Mutations in a nanobody directed at a Telluribacter DUF4174 domain-containing protein

The target is a DUF4174 domain-containing protein from Telluribacter, with this sequence: MWIALIMMVWAGQEAPSLQSRIERMIWKNRIVLVYAPEEESDLLRAQKDILTSQPAELTDRDIVVIECVKDRLSMKDQGYLIRQFQSKPEAFGVWLIGKDGDLKLQSEHPVSMDKLMGLIDSMPMRRAEMKRHN

The starting nanobody, numbered sequentially along its chain, is: QVQLVESGGGLVQAGGSLRLSCAASRSLGGPYRMGWYRQAPGKQRELVADIGSSGITLYADSVKGRFTIARDNAKNTAYLQMNSLKPEDTAVYYCNARGGDIVPFDLWGQGTQVTVSS

Predicted structure:
Amino acid sequence: MWIALIMMVWAGQEAPSLQSRIERMIWKNRIVLVYAPEEESDLLRAQKDILTSQPAELTDRDIVVIECVKDRLSMKDQGYLIRQFQSKPEAFGVWLIGKDGDLKLQSEHPVSMDKLMGLIDSMPMRRAEMKRHN
Amino acid sequence: QVQLVESGGGLVQAGGSLRLSCAASRSLGGPYRMGWYRQAPGKQRELVADIGSSGITLYADSVKGRFTIARDNAKNTAYLQMNSLKPEDTAVYYCNARGGDIVPFDLWGQGTQVTVSS
Repeated sequence: MWIALIMMVWAGQEAPSLQSRIERMIWKNRIVLVYAPEEESDLLRAQKDILTSQPAELTDRDIVVIECVKDRLSMKDQGYLIRQFQSKPEAFGVWLIGKDGDLKLQSEHPVSMDKLMGLIDSMPMRRAEMKRHN
Repeated sequence: QVQLVESGGGLVQAGGSLRLSCAASRSLGGPYRMGWYRQAPGKQRELVADIGSSGITLYADSVKGRFTIARDNAKNTAYLQMNSLKPEDTAVYYCNARGGDIVPFDLWGQGTQVTVSS
């Protein structure tokens, strides 16, 4: 009954747009958005390896990773990436979006975990979060 | 002291349009989200729409497709275009500017009445 309603809603609807997913995360999550033109991109693989190397660090900072590959994106989502993030369709990209919905970092090369965590940890909102644990 | 200056409210018939504007009196020193919450009598204040410095928007489900938020960063001003207004849109609309990651702040305007008559 309840399970059937949940499965029917999720199974019977298209996946939320990239824009809608990001909107739902404002004030809740940080986002690492990763784009590649191809599934077999060496740069995509390198970035994924970096991000999966320390999963506790991502969880501790409320980070959601969104992977985008050109051929898996709708035309609407491709357009959104170009307009909002100035994505180059044939180039790798990685972006950090803060909980305030603002773009904090953009790179055409994989970004180290140390650089991501260091940038996030320097922000007043992150420092306030850490005080709540202590 | 930074103030949020609101304008554009009033009385309109159902199906009509209004445009709200909200200007910060000076630069706020970092990225922030700017937008509107509304409060009808006896109800909790609810988000209507906001927009970040990078242009990422957020809309309440009840206003999607009818309201459009835009922003002019050079003027520290946001605009809310409200189309196809309904009586249930009647409320006091409060401008809000909220920083966070770089410079934390949470500023509120005085509110502007929007009344939609049937």

Nothing here is measured experimentally; all structures and binding effects are computational predictions.

1. Introduced into the starting binder, which serves as the first reference, the mutation of threonine 57 to asparagine in CDR2 is predicted to impair binding. Thr57 makes a hydrogen bond to the target's Gln19. Asparagine is also polar, but may hold its bonding groups in a less suitable place. The mutant cannot be positioned reliably, so this remains an inference, and threonine is kept.

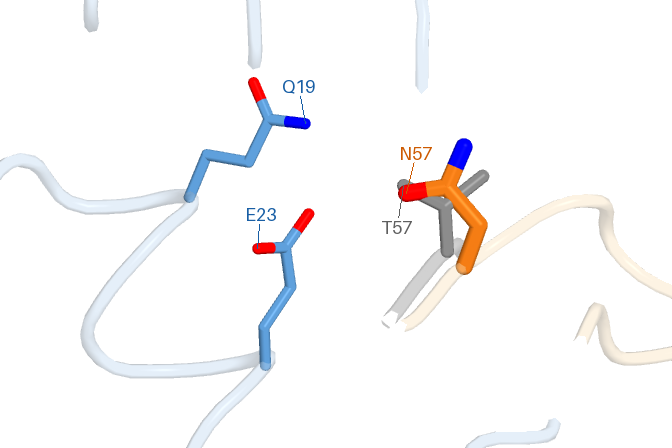
Threonine 57 to asparagine, with the old side chain gray, the new one orange and target Gln19 and Glu23 blue. Only one of the repeated predictions is pictured each time, with dashes for its possible hydrogen bonds; only those that persist from model to model count as bonds in the text.

2. After mutation of arginine 33 to methionine in CDR1, the binder is expected to hold the target far more loosely than the reference does. Arg33 lies against target Ile26, Trp27 and Asp100 and hydrogen-bonds to the Asp100 backbone. Methionine offers a flexible chain but no hydrogen-bond donor, a plausible cause of the loss, although its own contacts are uncertain. Arginine stays.

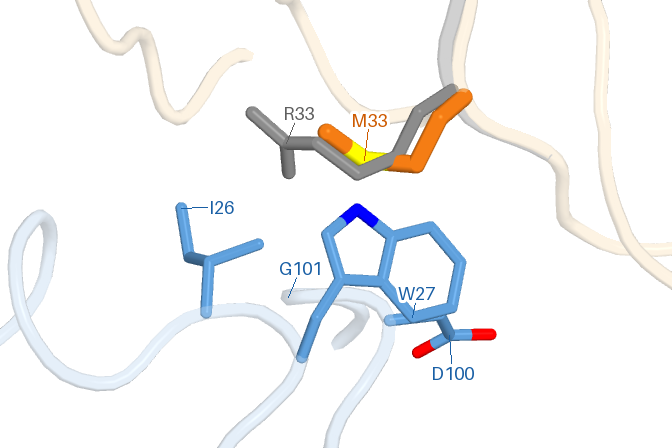
Arginine 33 to methionine, overlaid on the reference pose, with target Ile26, Trp27, Asp100 and Gly101.

3. Mutating glycine 29 to serine and proline 31 to arginine, both in CDR1, greatly reduces computed affinity. Gly29 has no lasting contact with the target, while Pro31 rests on target Asp102. Glycine and proline both influence loop shape, which may be disturbed here. No dependable structure emerges, neither mutation can be blamed alone, and both are dropped.

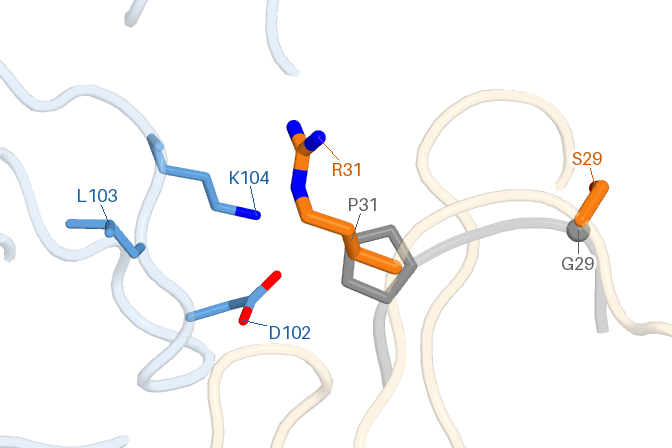
Glycine 29 to serine and proline 31 to arginine, with target Asp102, Leu103 and Lys104.

4. If the binder acquires the CDR2 mutation threonine 57 to tyrosine, the complex is predicted to be less stable. Tyrosine carries its hydroxyl at the end of a large ring, probably too far out to reproduce threonine's bond to target Gln19. The modelled placement is too uncertain to confirm this, and the reference is unchanged.

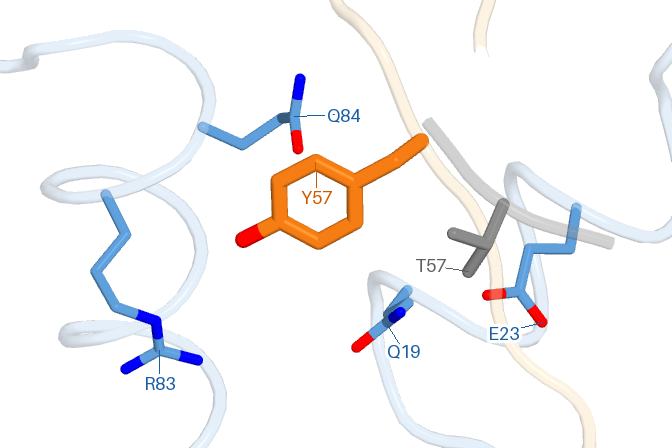
Threonine 57 to tyrosine, with target Gln19, Glu23, Arg83 and Gln84.

5. The design with aspartate 101 to isoleucine in CDR3 looks, in prediction, like a large step backward. The binder's Asp101 forms a salt bridge with target Lys104 and touches Met123, though it also lies near the like charge of target Asp100. Isoleucine removes both attraction and repulsion. Its contacts cannot be established, but the result suggests that the carboxylate is worth more than it costs, and it is retained.

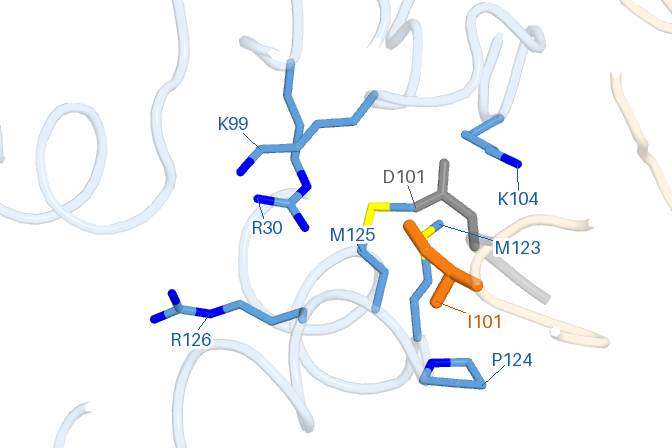
Aspartate 101 to isoleucine, overlaid on the reference pose, with target residues including Arg30, Lys104 and Met123.

6. Placed in the reference, arginine 98 to phenylalanine and isoleucine 102 to glutamate, both in CDR3, severely impair predicted binding. Arg98 lies against target Trp27, whereas Ile102 only grazes target Lys104, Met123 and Pro124. Arginine often pairs well with an aromatic ring, so its loss may matter. Without a trustworthy structure or single mutants, the two effects cannot be separated. The pair is set aside.

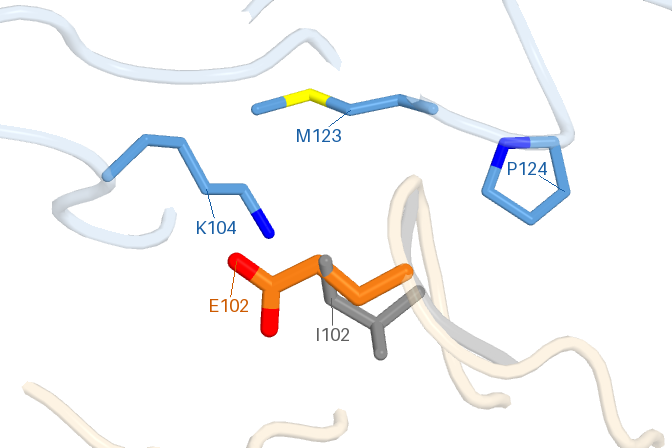
Isoleucine 102 to glutamate, with target Lys104, Met123 and Pro124.

7. With proline 31 to serine in CDR1 and isoleucine 102 to glutamate in CDR3, the binder is predicted to grip the target more tightly than the reference does. Ser31 keeps proline's contact with target Asp102 and adds hydrogen bonds to target Asp100 and Lys104. Glu102 forms a salt bridge with that same lysine, which isoleucine hardly reaches. Elsewhere, binder Leu58 meets target Ile26, and binder Asp101 bonds to the target's Asp100 backbone. Polar groups appear to suit this charged patch, although the credit belongs to the pair. This design becomes the reference.

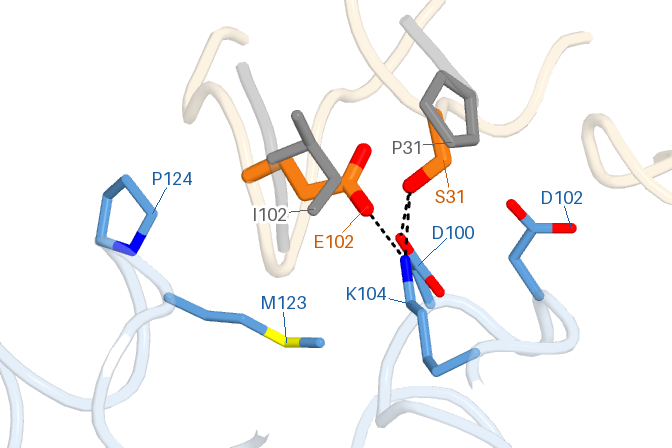
Proline 31 to serine and isoleucine 102 to glutamate, with target residues including Asp100, Asp102 and Lys104.

8. In the modelled complex, aspartate 101 to glutamate in CDR3 is an affinity-enhancing mutation. Aspartate pairs with target Lys104 but sits close to the negative Asp100. Glutamate, longer by one methylene, pairs with target Arg30 instead and escapes that repulsion. It keeps hydrogen bonds to the target backbone at Lys99 and Met125 and adds packing against Met125. The extra reach probably explains the gain, even though binder Glu102 now approaches target Asp100 and CDR2 gives up contacts with target Phe85 and Leu103. Glu101 is carried forward.

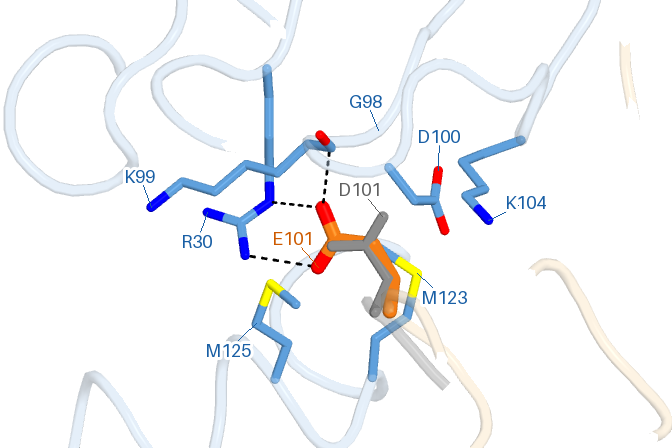
Aspartate 101 to glutamate, with target residues including Arg30, Asp100, Lys104 and Met125.

9. Should the binder take on tyrosine 32 to arginine in CDR1 and glycine 100 to serine in CDR3, a less stable complex is expected. Neither residue at position 32 engages the target steadily. Ser100 presses against target Asp100, which glycine only brushes. Meanwhile, binder Ser31 loses hydrogen bonds to target Asp102 and Lys104, and binder Arg33 loses its bond to the Asp100 backbone. Either mutation could be unsettling this network, and neither is kept.

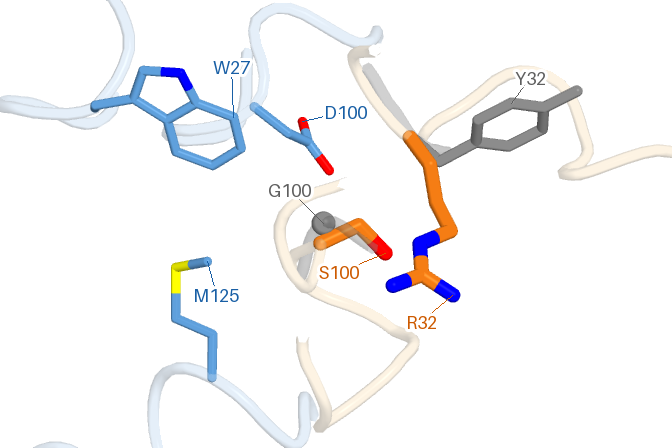
Tyrosine 32 to arginine and glycine 100 to serine, with target Trp27, Asp100 and Met125.

10. The design combining serine 53 to alanine in CDR2 with arginine 98 to serine in CDR3 looks like a setback for predicted binding. Position 53 skims target Asp102 both before and after. Ser98, however, loses the contact that arginine makes with target Trp27. That loss is the likelier cause, though the design does not isolate it. The reference stands.

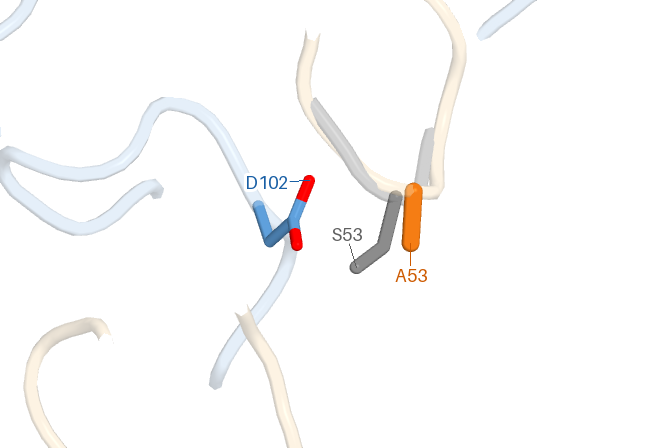
Serine 53 to alanine, with target Asp102.

11. Swapped into the reference, serine 53 to glycine in CDR2 boosts predicted binding. Both residues make only marginal contact with target Asp102, so the contacts do not explain the gain. Glycine may let the loop adopt a more comfortable backbone conformation. Gly53 joins the reference.

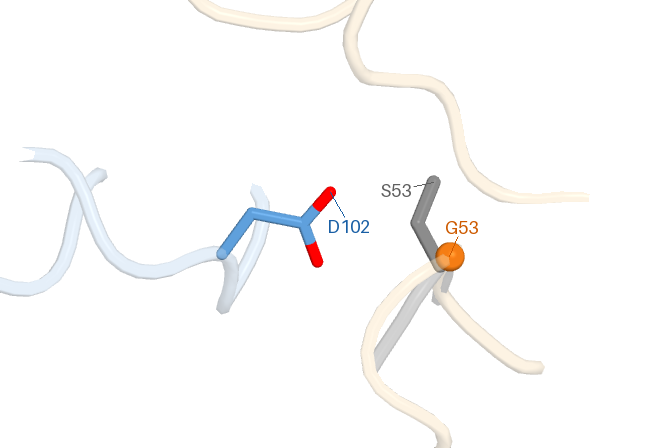
Serine 53 to glycine, with target Asp102.

12. After threonine 57 to isoleucine in CDR2, the binder is computed to hold the target about as tightly as the reference does. In this reference, Thr57 no longer bonds to target Gln19 and merely brushes Glu23, as does the similarly branched isoleucine. The hydroxyl seems to contribute little in this setting. Threonine remains.

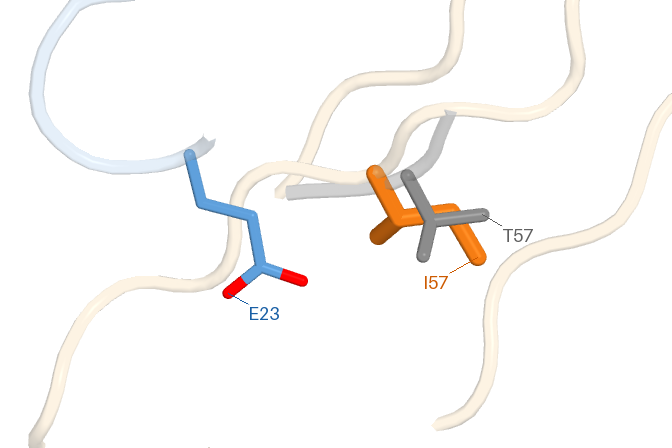
Threonine 57 to isoleucine, with target Glu23.

13. Serine 54 to phenylalanine in CDR2 is predicted to enhance affinity. The serine hydroxyl bonds to the target's Gly101 backbone and to Asp102. Phenylalanine gives up those bonds, keeps the ones from its own backbone to target Gln84 and Asp102, and settles against Gln84, Phe85, Ile97, Asp102 and Leu103. Covering this partly hydrophobic surface probably more than repays the lost polar contacts. The design becomes the reference.

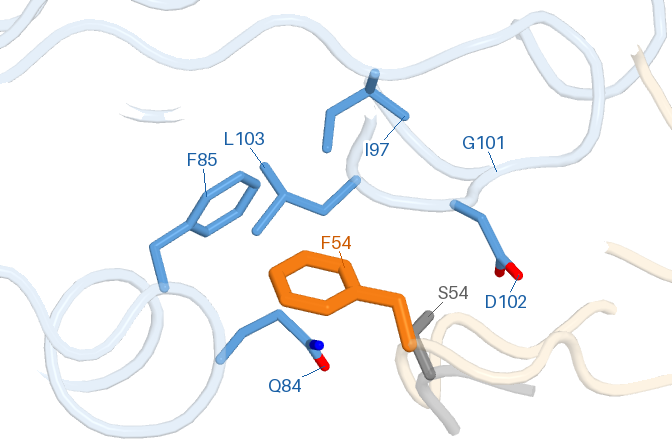
Serine 54 to phenylalanine, with target residues including Gln84, Phe85, Ile97 and Leu103.

14. If the binder acquires tyrosine 32 to valine in CDR1, the complex is expected to lose stability. Tyr32 scarcely reaches target Asp102, and valine makes no persistent contact. So small a difference hardly accounts for the result. The ring may instead support the loop that presents binder Ser31 and Arg33. Tyrosine is retained.

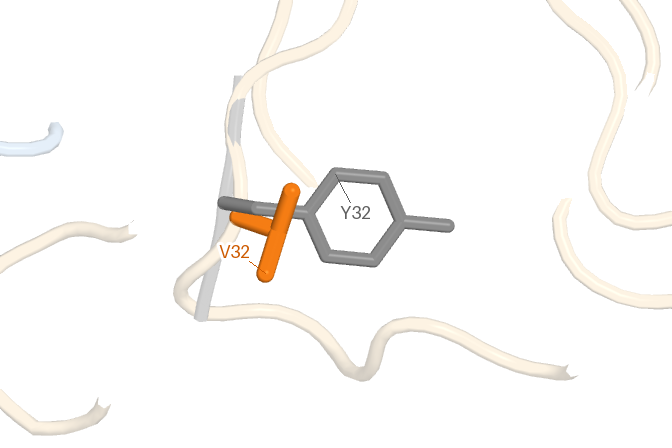
Tyrosine 32 to valine, with no target residue near enough to be drawn.

15. Arginine 33 to phenylalanine in CDR1 looks like a major step backward in computed binding. The ring preserves packing against target Ile26, Trp27 and Asp100 but cannot hydrogen-bond to the Asp100 backbone. Binder Gly53 also loses its backbone bond to target Asp102, and binder Ile56 parts from target Gln84. Packing alone appears insufficient at position 33, and arginine stays.

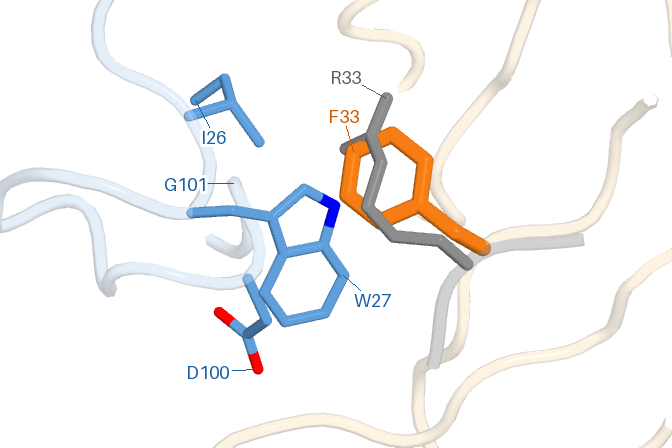
Arginine 33 to phenylalanine, with target Ile26, Trp27, Asp100 and Gly101.

16. Introduced into the reference, phenylalanine 54 to asparagine in CDR2 weakens predicted binding. Asparagine bonds to the target's Gly101 backbone and Asp102, much as serine does, but forfeits the ring's packing, including that on target Phe85, Ile97 and Leu103. A new hydrogen bond from binder Asp50 to target Trp27 does not make up the difference. This supports the inference that the site prefers nonpolar bulk, and Phe54 is kept.

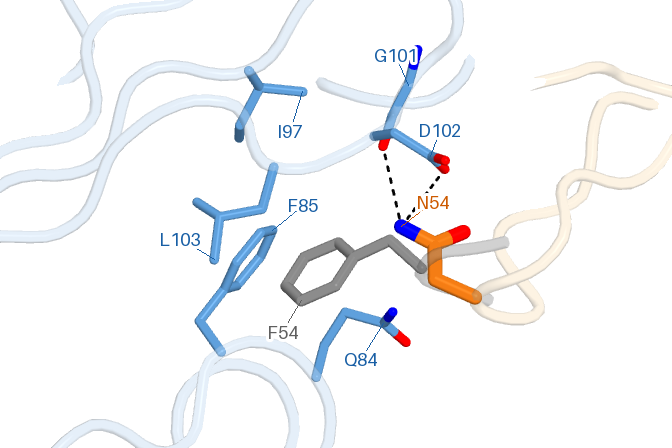
Phenylalanine 54 to asparagine, with target residues including Phe85, Ile97, Gly101 and Asp102.

17. After arginine 33 to leucine in CDR1, the binder is predicted to hold the target much more loosely than the reference does. Leucine still touches target Trp27 and Asp100 but loses Ile26 and the bond to the Asp100 backbone, and CDR2 contacts shift as well. Methionine, phenylalanine and leucine all lack arginine's charge and hydrogen-bond donors, which points to the guanidinium group as the important feature. The reference is unchanged.

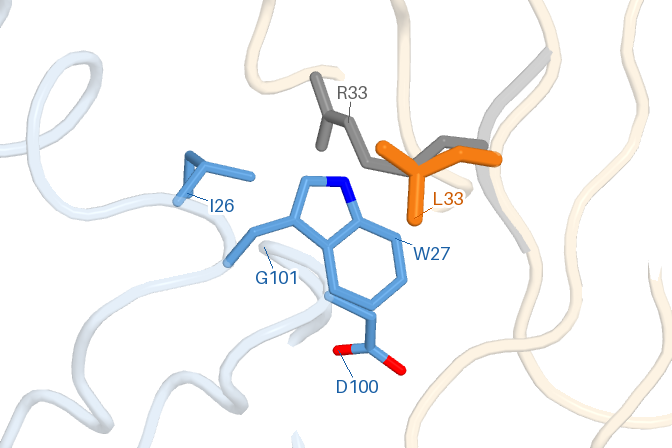
Arginine 33 to leucine, with target Ile26, Trp27, Asp100 and Gly101.

The best overall is design 13, which is predicted to bind far better than the starting nanobody and has a confidently modelled interface. It carries proline 31 to serine, serine 53 to glycine, serine 54 to phenylalanine, aspartate 101 to glutamate and isoleucine 102 to glutamate.

Its sequence is: QVQLVESGGGLVQAGGSLRLSCAASRSLGGSYRMGWYRQAPGKQRELVADIGGFGITLYADSVKGRFTIARDNAKNTAYLQMNSLKPEDTAVYYCNARGGEEVPFDLWGQGTQVTVSS

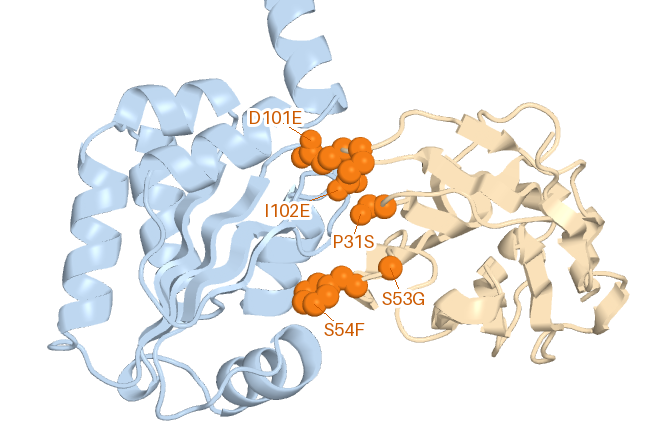
The final complex, with the target pale blue, the binder pale orange and the side chains that differ from the start as orange spheres.

The predictions favor a binder that meets the target's charged residues with well-placed polar groups. Arginine at binder position 33 bonds to the target's Asp100 backbone while lying against Ile26 and Trp27. Glutamate at 101 reaches target Arg30, and serine at 31 and glutamate at 102, favored as a pair, converge on target Lys104.

On the target's nonpolar surfaces, the predictions favor an aromatic ring at binder position 54, against Phe85, Ile97 and Leu103, with glycine beside it at 53. Binder Ile56 and Leu58 cover the target helix at Ile22 and Glu23 along with nearby Ile26, and binder Arg98 rests on target Trp27.

The predictions argue most strongly against nonpolar replacements at binder positions 33 and 101. They also disfavor small polar residues at 54, valine at 32 and, in the starting binder, asparagine or tyrosine at 57. Arg98 is probably worth keeping, although it is replaced only alongside other mutations.